# Antibody variants against a rhodanese-related sulfurtransferase

The target, a rhodanese-related sulfurtransferase from Rhodospirillales: MFGWFTNPAAEATLAAHVKLTAPRTIMQWIEDDSVVIVDVREENEWASAHIPGATLMPLSRFNPAAVPVDSSKRLVFHCQSGMRCGMAAAKMVEAGFDGEINRMEGGLMGWRMQGGKIATS

The starting antibody Fv: VH: QVQLVQSGAEVKKPGASVKVSCKASGYTFTKYNIHWVRQAPGQGLEWMGFIYPKDGSTKYAQNFQDRVTMTRDTSISTAYMELSRLRSDDTAVYYCARDYSLSEDDDSGYWGQGTTVTVSS VL: DIVMSQSPSSLSASVGDRVTITCKSSQSLLNSVLGVNALAWYQQKPGKSPKLLIYYGSVRLSGVPDRFSGSGSGTDFTLTISSLQPEDFATYYCQQDNGKVTFGQGTKLEIK

The two are predicted to dock like this:
Amino acid sequence: MFGWFTNPAAEATLAAHVKLTAPRTIMQWIEDDSVVIVDVREENEWASAHIPGATLMPLSRFNPAAVPVDSSKRLVFHCQSGMRCGMAAAKMVEAGFDGEINRMEGGLMGWRMQGGKIATS
Amino acid sequence: QVQLVQSGAEVKKPGASVKVSCKASGYTFTKYNIHWVRQAPGQGLEWMGFIYPKDGSTKYAQNFQDRVTMTRDTSISTAYMELSRLRSDDTAVYYCARDYSLSEDDDSGYWGQGTTVTVSS
Amino acid sequence: DIVMSQSPSSLSASVGDRVTITCKSSQSLLNSVLGVNALAWYQQKPGKSPKLLIYYGSVRLSGVPDRFSGSGSGTDFTLTISSLQPEDFATYYCQQDNGKVTFGQGTKLEIK
């Protein structure tokens, strides 16, 4: 795929906006009510286990303009293992989002391994 | 719709140069790199380089560094690839291709139709 | 430049077979900022320009059938066709795009 990794300026823009953030840090932000969490997995994955209060926005139909951005809060994307949230972050930056984007390290798997709360539908 | 239309077939003698054009339409020409890829008869794909139309900066494959020049004219949304000191093993189909975009739903092949260049004595 | 080693060079298989094609890069293709691999798979039919199937190592492009899947990370990557169809006769290329671009040499898939 010809894209972000062939353009040093585009790659630098990604590195300036996208951070890899530990689940424990995100847990603190939830306690402080200072975070918006977007789950980019599919509906069946979300139904079996998800972070309470997260917004489901499946990557398969992801629209950056629909992300519930709150400038007073941190923005977090997560997926199952950490890869799909990187794609969501790249779509946000390509669409012109100029804020910090946090990718949850290890996705939902990492969240569960560190004792994070889980809901089911 | 995104379209890349290339100039017609060329027949050249060894030692000559060829300049292939690639006219872009259906998107903002300066936003995405234009790559050049060639394919000799019965052979695989060989990347030659790209140009960033906004500023004209280029990156070339090492094997072509001393013979290829890529340029563009933003006023007519056209990219060019010039290959000098032609030899018989430069006989190939030459493609232009645009960067893929994560924000577009249909990214199934923003490739030109190809330009056959034949180098024979 | 990063070298891409693709295998096999050709193979023949029957409709319904599971086929695998491998690709190995001389350097890791993992991008730590995004957590994705700078690797794509293309299908090319005779007389046509290449078509992207898989990007970031494992993501199917919209409209690509579910039987196509990409796997692997770092330096070792695999394209799998889980149930081969007659229309899958083509040549397949892996491609890295970490800074520059390099294609694998291709795998010609013939349907018996």
């Amino acid at each position: 795929m010809f894209g972000w990794f062939t353009n040093p300026a585009a790659e630098a823009t990604l590195a300036a906006h996208v951070k890899l953030t530990a689940p424990r840090t995100i847990m603190q932000w939830i306690e402080d009510d200072s975070v918006v969490i977007v789950d980019v997995r599919e509906e069946n994955e979300w139904a079996s286990a998800h972070i309470p209060g997260a917004t489901l926005m499946p990557l398969s139909r992801f629209n950056p303009a629909a992300v519930p951005v709150d400038s007073s809060k941190r923005l977090v994307f997560h997926c199952q293992s950490g890869m799909r949230c990187g794609m969501a972050a790249a779509k946000m930056v390509e669409a012109g989002f100029d804020g910090e984007i946090n990718r949850m390290e290890g996705g939902l798997m990492g969240w569960r391994m560190q004792g994070g709360k889980i809901a089911t539908s | 719709q995104v379209q890349l239309v290339q100039s017609g077939a060329e027949v050249k003698k060894p030692g000559a140069s060829v300049k292939v054009s690639c006219k872009a339409s259906g998107y903002t020409f300066t936003k995405y790199n234009i790559h050049w890829v060639r394919q000799a008869p019965g052979q695989g794909l060989e990347w030659m380089g790209f140009i960033y139309p906004k500023d004209g900066s280029t990156k070339y494959a090492q094997n072509f560094q001393d013979r290829v020049t890529m340029t563009r004219d933003t006023s007519i949304s056209t990219a060019y690839m010039e290959l000098s000191r032609l030899r018989s093993d430069d006989t190939a189909v030459y493609y232009c291709a645009r960067d893929y975009s994560l924000s577009e739903d249909d990214d199934s092949g923003y490739w030109g139709q190809g330009t056959t260049v034949t180098v024979s004595s | 430049d990063i070298v891409m080693s693709q295998s096999p060079s050709s193979l023949s298989a029957s409709v319904g077979d599971r086929v695998t094609i491998t690709c190995k890069s001389s350097q890791s293709l993992l991008n730590s900022v995004l957590g994705v691999n700078a690797l794509a798979w293309y299908q090319q039919k005779p007389g046509k320009s290449p078509k992207l199937l898989i990007y970031y190592g494992s993501v199917r492009l919209s409209g690509v059938p579910d039987r196509f899947s990409g796997s692997g990370s770092g330096t070792d990557f695999t394209l799998t066709i889980s149930s081969l169809q007659p229309e899958d006769f083509a040549t397949y290329y892996c491609q890295q795009d970490n800074g520059k671009v390099t294609f694998g040499q291709g795998t010609k898939l013939e349907i018996k």

Antibody residues carry the prefix H: (heavy chain) or L: (light chain), while target residues have none. Numbering runs sequentially along each chain. All structures and effects on binding were computed, not measured.

The site centered on the target's N-terminus. M1 and F2 lay between the antibody chains, and F5 rested against CDR-L1. That loop also reached E11, L14, A15, V18 and R103. Along a later target helix, CDR-L2 met M87 and CDR-H3 met A90, K91 and E94. The starting design served as the first running best.

## Step 1: H:L102Y

In CDR-H3, H:L102 lay against A90 and K91, with backbone hydrogen bonds to K91 and E94. Carrying H:L102Y, the binder formed a predicted interaction that roughly matched that of the running best, so leucine stayed. Tyrosine touched M1, K91 and E94 but gave up A90 and the bond to K91, while L:L34 gained V18. The gains and losses may have cancelled.

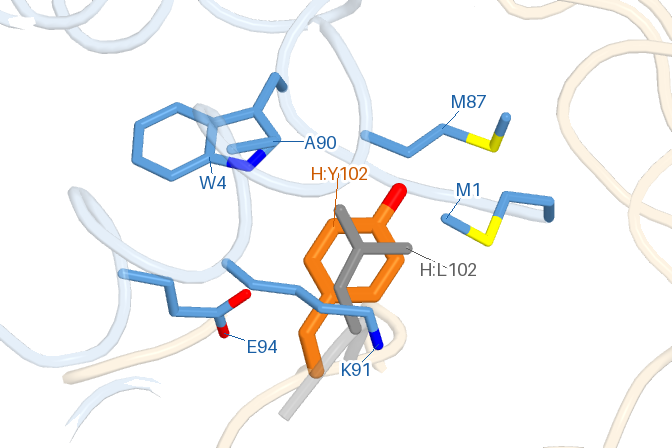
H:L102Y near M1, A90, K91 and E94, with the old side chain gray, the new one orange and target residues blue. Throughout, dashed lines are the polar contacts of just the one model drawn; the discussion ignores those that don't recur across predictions.

## Step 2: L:V59Y

L:V59, in CDR-L2, rested on M87. Judged against the running best, L:V59Y conferred essentially no change in predicted binding and was not kept. The ring retained M87 and reached the target's L59. Packing increased elsewhere too, but backbone hydrogen bonds to K91 and R103 disappeared, perhaps offsetting it.

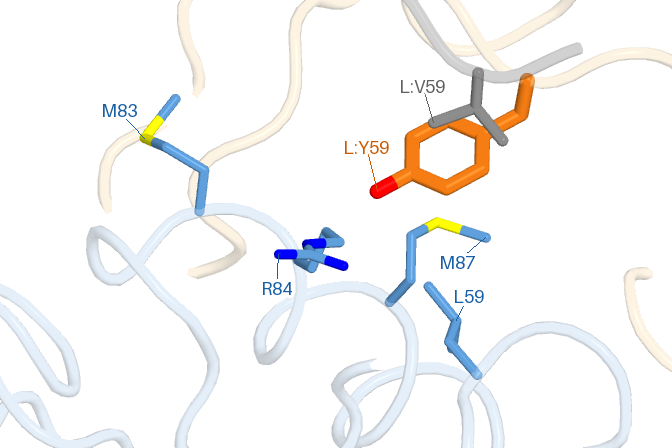
L:V59Y with target residues L59, M83, R84 and M87.

## Step 3: H:Y32F

H:Y32, in CDR-H1, only grazed E94. The computed effect of H:Y32F on binding was favorable, and this variant became the running best. Phenylalanine, which lacks tyrosine's hydroxyl, made no lasting target contact. H:H35 picked up T6, but it had also done so in step 2 without net benefit, so the contacts did not clearly explain the gain.

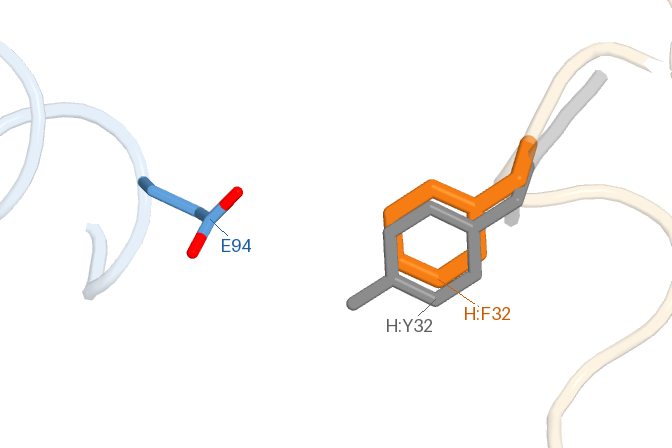
H:Y32F with the target's E94.

## Step 4: L:Y55N and L:Y56F

Framework residue L:Y55 touched M1 and M87, and its CDR-L2 neighbor L:Y56 touched both of these and F5. In modelled binding, the variant with L:Y55N and L:Y56F was impaired, and it was dropped. Both positions traded M1 for F2, only L:F56 kept M87, and F5 lost contact with L:F56 and L:V36. Poorer packing around M1 and F5 was a plausible cause, though this step alone could not apportion the blame.

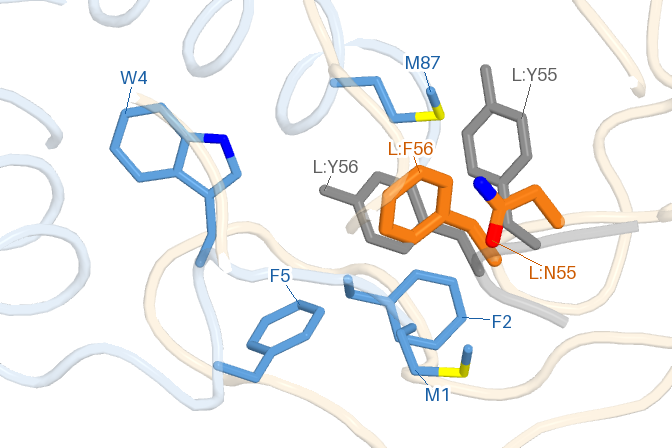
L:Y55N and L:Y56F with M1, F2, F5 and M87.

## Step 5: L:Y55N

Here L:Y55, which lay against M1 and M87, was replaced by itself. Predicted affinity following L:Y55N turned out far lower, so tyrosine remained. The binder could not be placed reliably on the target, leaving no contacts to interpret. A small polar amide was presumably a poor substitute for a ring packed against methionines.

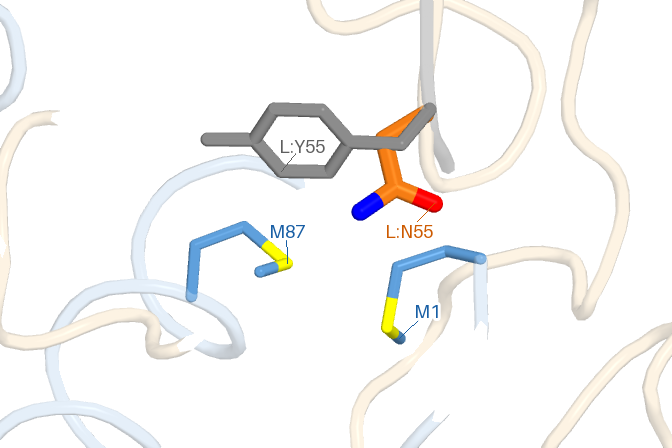
L:Y55N with M1 and M87.

## Step 6: H:S101Y and L:Y55M

H:S101, in CDR-H3, hydrogen-bonded to E94, while L:Y55 contacted M1 and M87. Together, H:S101Y and L:Y55M were predicted to leave the binder holding the target far less tightly, and neither was kept. Again, no trustworthy complex emerged. Losing the L:Y55 ring would fit the previous steps, but crowding at the serine's position could also have contributed.

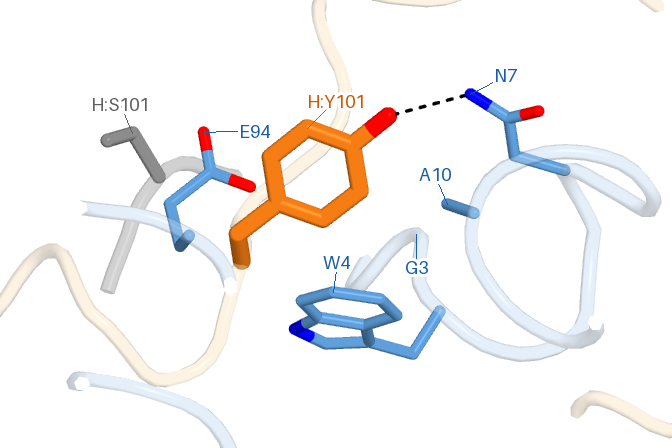
H:S101Y with G3, W4, N7, A10 and E94.

## Step 7: H:F50N

H:F50, in CDR-H2, sat against T6. With H:F50N, the modelled interaction was about as strong as that of the running best, which stayed in place. Asparagine only brushed T6, suggesting that this ring's packing contributed little.

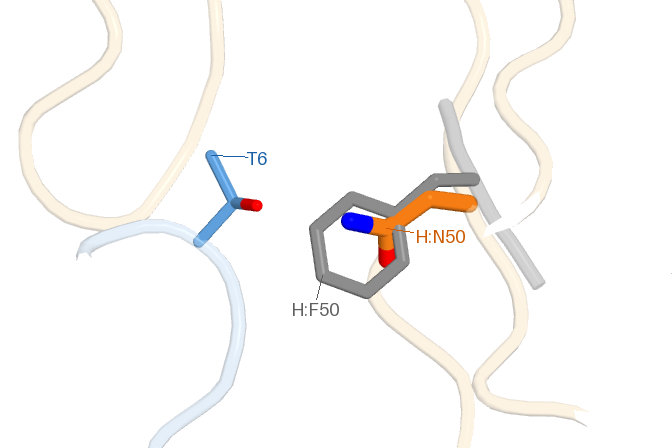
H:F50N with T6.

## Step 8: H:Y100F and L:V33I

In CDR-H3, H:Y100 touched M1 and formed a backbone-to-backbone hydrogen bond with F2. In CDR-L1, L:V33 contacted L14, A15 and V18, with a backbone hydrogen bond to R103. Compared with the running best, H:Y100F and L:V33I conferred greatly improved predicted binding, and both were carried forward.

Phenylalanine preserved the tyrosine's contacts, and isoleucine added E11 to the valine's, while H:D99 lost F2. The larger isoleucine may have filled its largely hydrophobic patch better, or shedding the hydroxyl may have suited the surroundings of M1. Neither substitution was tried alone, so the credit belonged to the pair.

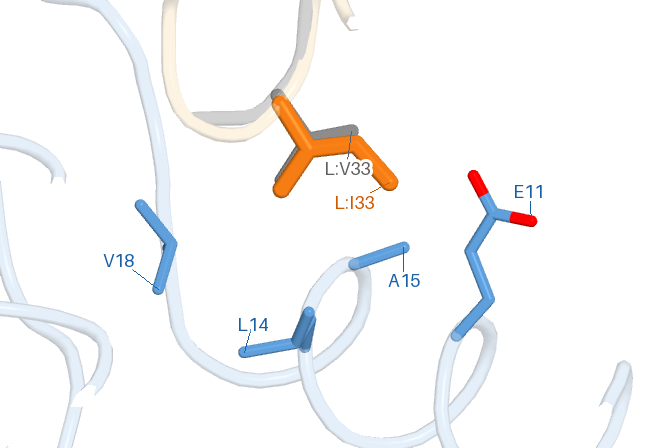
L:V33I with E11, L14, A15 and V18.

## Step 9: H:F100Y and L:Y56W

H:F100 contacted M1 and the F2 backbone, and L:Y56 now touched M1 and M87. The calculated effect of H:F100Y with L:Y56W was unfavorable, and the pair was set aside. The restored tyrosine kept the same contacts and tryptophan added F5, but hydrogen bonds from H:S103 to E94 and from L:D97 to the G3 backbone were lost. Either the returning hydroxyl or the bulkier ring could have been responsible.

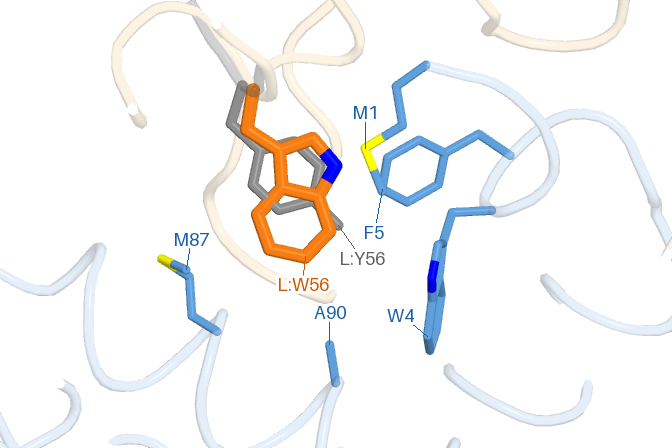
L:Y56W with M1, W4, F5 and M87.

## Step 10: L:S32T

L:S32, in CDR-L1, made only glancing contact with R103. Binding-wise, the L:S32T variant was predicted to be impaired, so serine stayed. Threonine touched R103 just as lightly, leaving the loss unexplained by contacts. Its branched side chain may have suited the loop's shape less well.

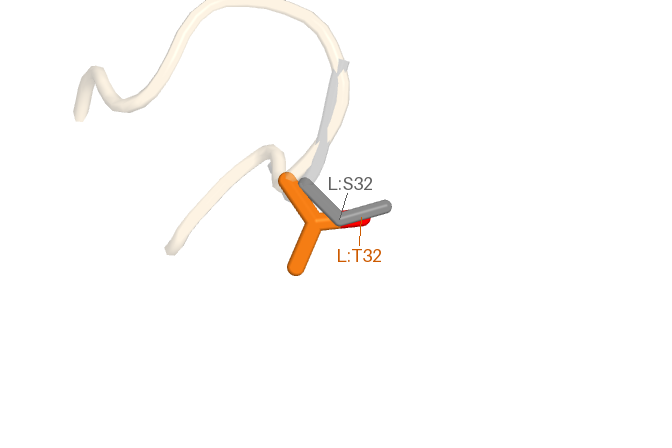
L:S32T, with no target residue close enough to be drawn.

## Step 11: H:S103L and L:I33T

H:S103, in CDR-H3, hydrogen-bonded to E94 through both backbone and side chain. L:I33 covered E11, L14, A15 and V18, and its backbone bonded to R103. Computed affinity following H:S103L and L:I33T turned out about unchanged, and neither was adopted.

Both backbone bonds survived. Leucine exchanged the side-chain bond for packing against P64, K91, E94 and A95, while threonine lost E11 and A15. A gain at one position may have masked a loss at the other, or both may have been neutral.

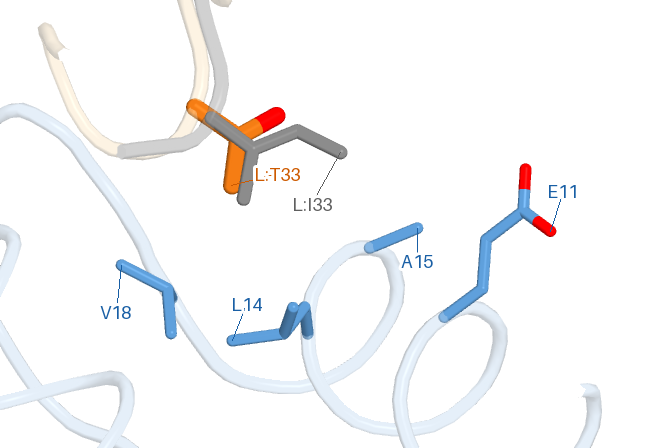
L:I33T with E11, L14, A15 and V18.

## Step 12: H:H35V and L:L34N

H:H35, in CDR-H1, touched F2 and T6. L:L34, in CDR-L1, nestled among F5, L14, G86 and A90, with a backbone bond to R103. H:H35V and L:L34N were expected to leave the binder far less tightly bound, and were discarded. The modelled complex was too uncertain to yield contacts. Putting an amide in a nonpolar pocket, shrinking the side chain beside F2, or both could have caused the loss.

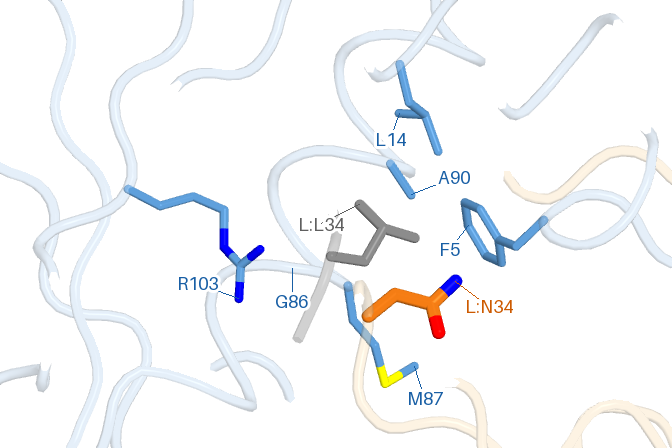
L:L34N with F5, L14, G86, A90 and R103.

## Step 13: L:G35N

L:G35, in CDR-L1, scarcely reached M83 and R103. Carrying L:G35N, the binder formed a weaker predicted interaction than the running best, so glycine was retained. Asparagine skimmed S81, G82, M83 and R103, while L:L34 lost its backbone bond to R103 and H:F50 lost contact with N7. The loop may have needed glycine's small size or backbone freedom.

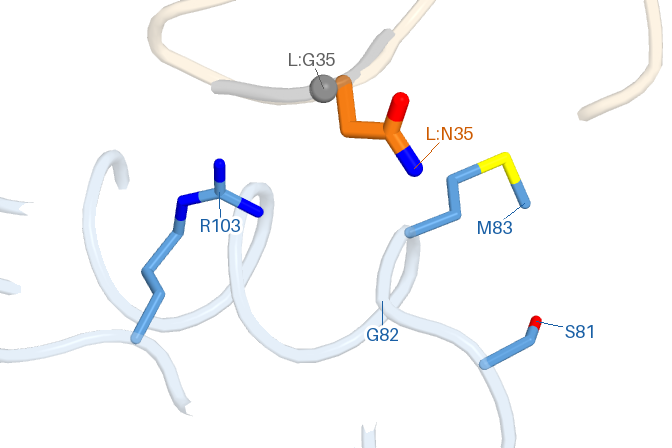
L:G35N with S81, G82, M83 and R103.

## Step 14: H:N33P

H:N33, in CDR-H1, lightly brushed T6 and N7. Judged against the running best, H:N33P conferred improved binding in the prediction and was carried forward. Proline only grazed N7, while H:D99 regained F2 and H:L102 lost its backbone bond to K91. These shifts offered no clear explanation, though proline may have steadied the loop by restricting its backbone.

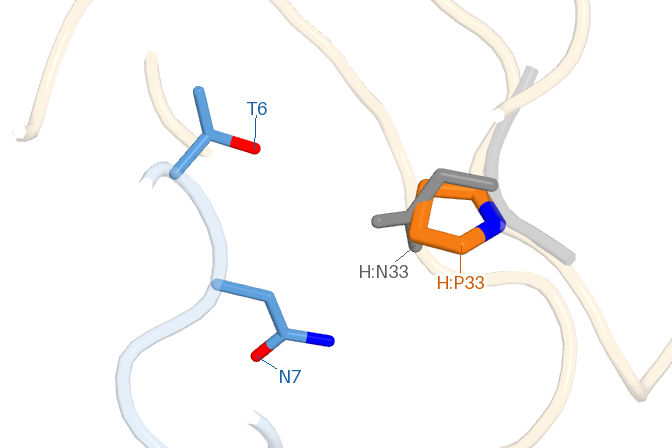
H:N33P with T6 and N7.

## Step 15: L:G35R

This step returned to L:G35, at the fringe of M83 and R103. The predicted effect of L:G35R on binding was strongly unfavorable, and it was not kept. Arginine pressed against R103, and L:I33 lost V18. Since asparagine had also hurt, losing glycine was probably costly in itself, and neighboring positive charges may have added to the penalty.

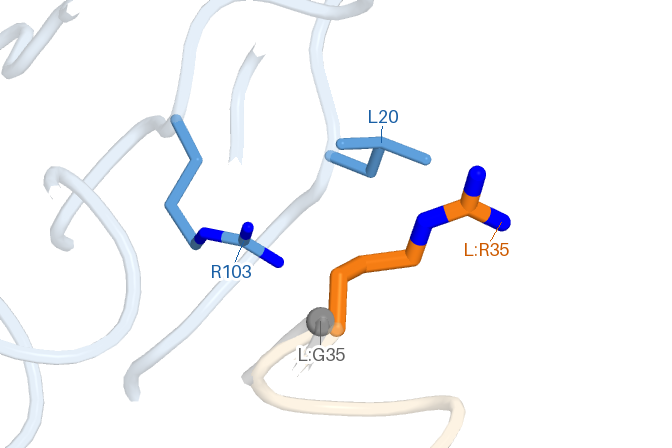
L:G35R with target residues L20 and R103.

## The overall best design

The design from step 14, combining H:Y32F, H:N33P, H:Y100F and L:V33I, ranked highest and was predicted to bind far better than the start.

Its sequence: VH: QVQLVQSGAEVKKPGASVKVSCKASGYTFTKFPIHWVRQAPGQGLEWMGFIYPKDGSTKYAQNFQDRVTMTRDTSISTAYMELSRLRSDDTAVYYCARDFSLSEDDDSGYWGQGTTVTVSS VL: DIVMSQSPSSLSASVGDRVTITCKSSQSLLNSILGVNALAWYQQKPGKSPKLLIYYGSVRLSGVPDRFSGSGSGTDFTLTISSLQPEDFATYYCQQDNGKVTFGQGTKLEIK

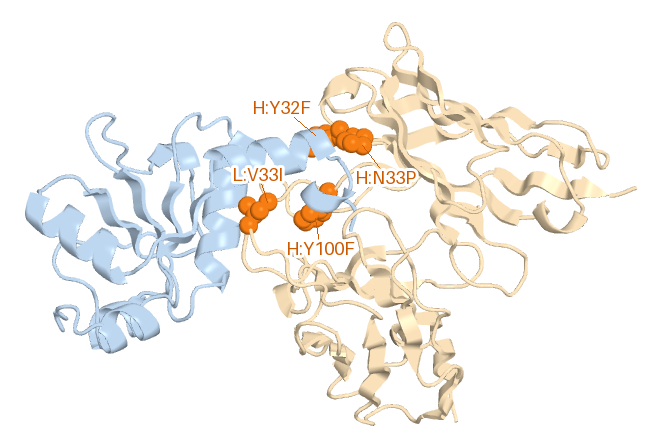
The final complex, with the target pale blue, the binder pale orange and side chains that differ from the start as orange spheres.

## What this target wants from a binder

The predictions favored a snug enclosure for the N-terminus. Aromatic H:F100, L:Y55 and L:Y56 surrounded M1, while L:Y42 and L:Q95 hydrogen-bonded to its backbone. H:H35, H:W111 and L:V101 lined the space around F2.

In CDR-L1, the favored design placed hydrophobic L:I33 against L14, A15 and V18, and L:L34 against F5 and A90, flanked by small L:S32 and L:G35. In CDR-H3, H:S101 and H:S103 offered hydrogen bonds to E94. Phenylalanine at H:32 and proline at H:33 were preferred despite making little or no target contact.

The predictions argued against replacing L:G35, especially with a positive residue beside R103, against branching at L:32, and against removing the L:Y55 ring. They also disfavored a polar L:34 combined with a smaller H:35. Positions H:50, H:102 and L:59 tolerated the substitutions tried, but reaching more of the target did not by itself improve predicted binding.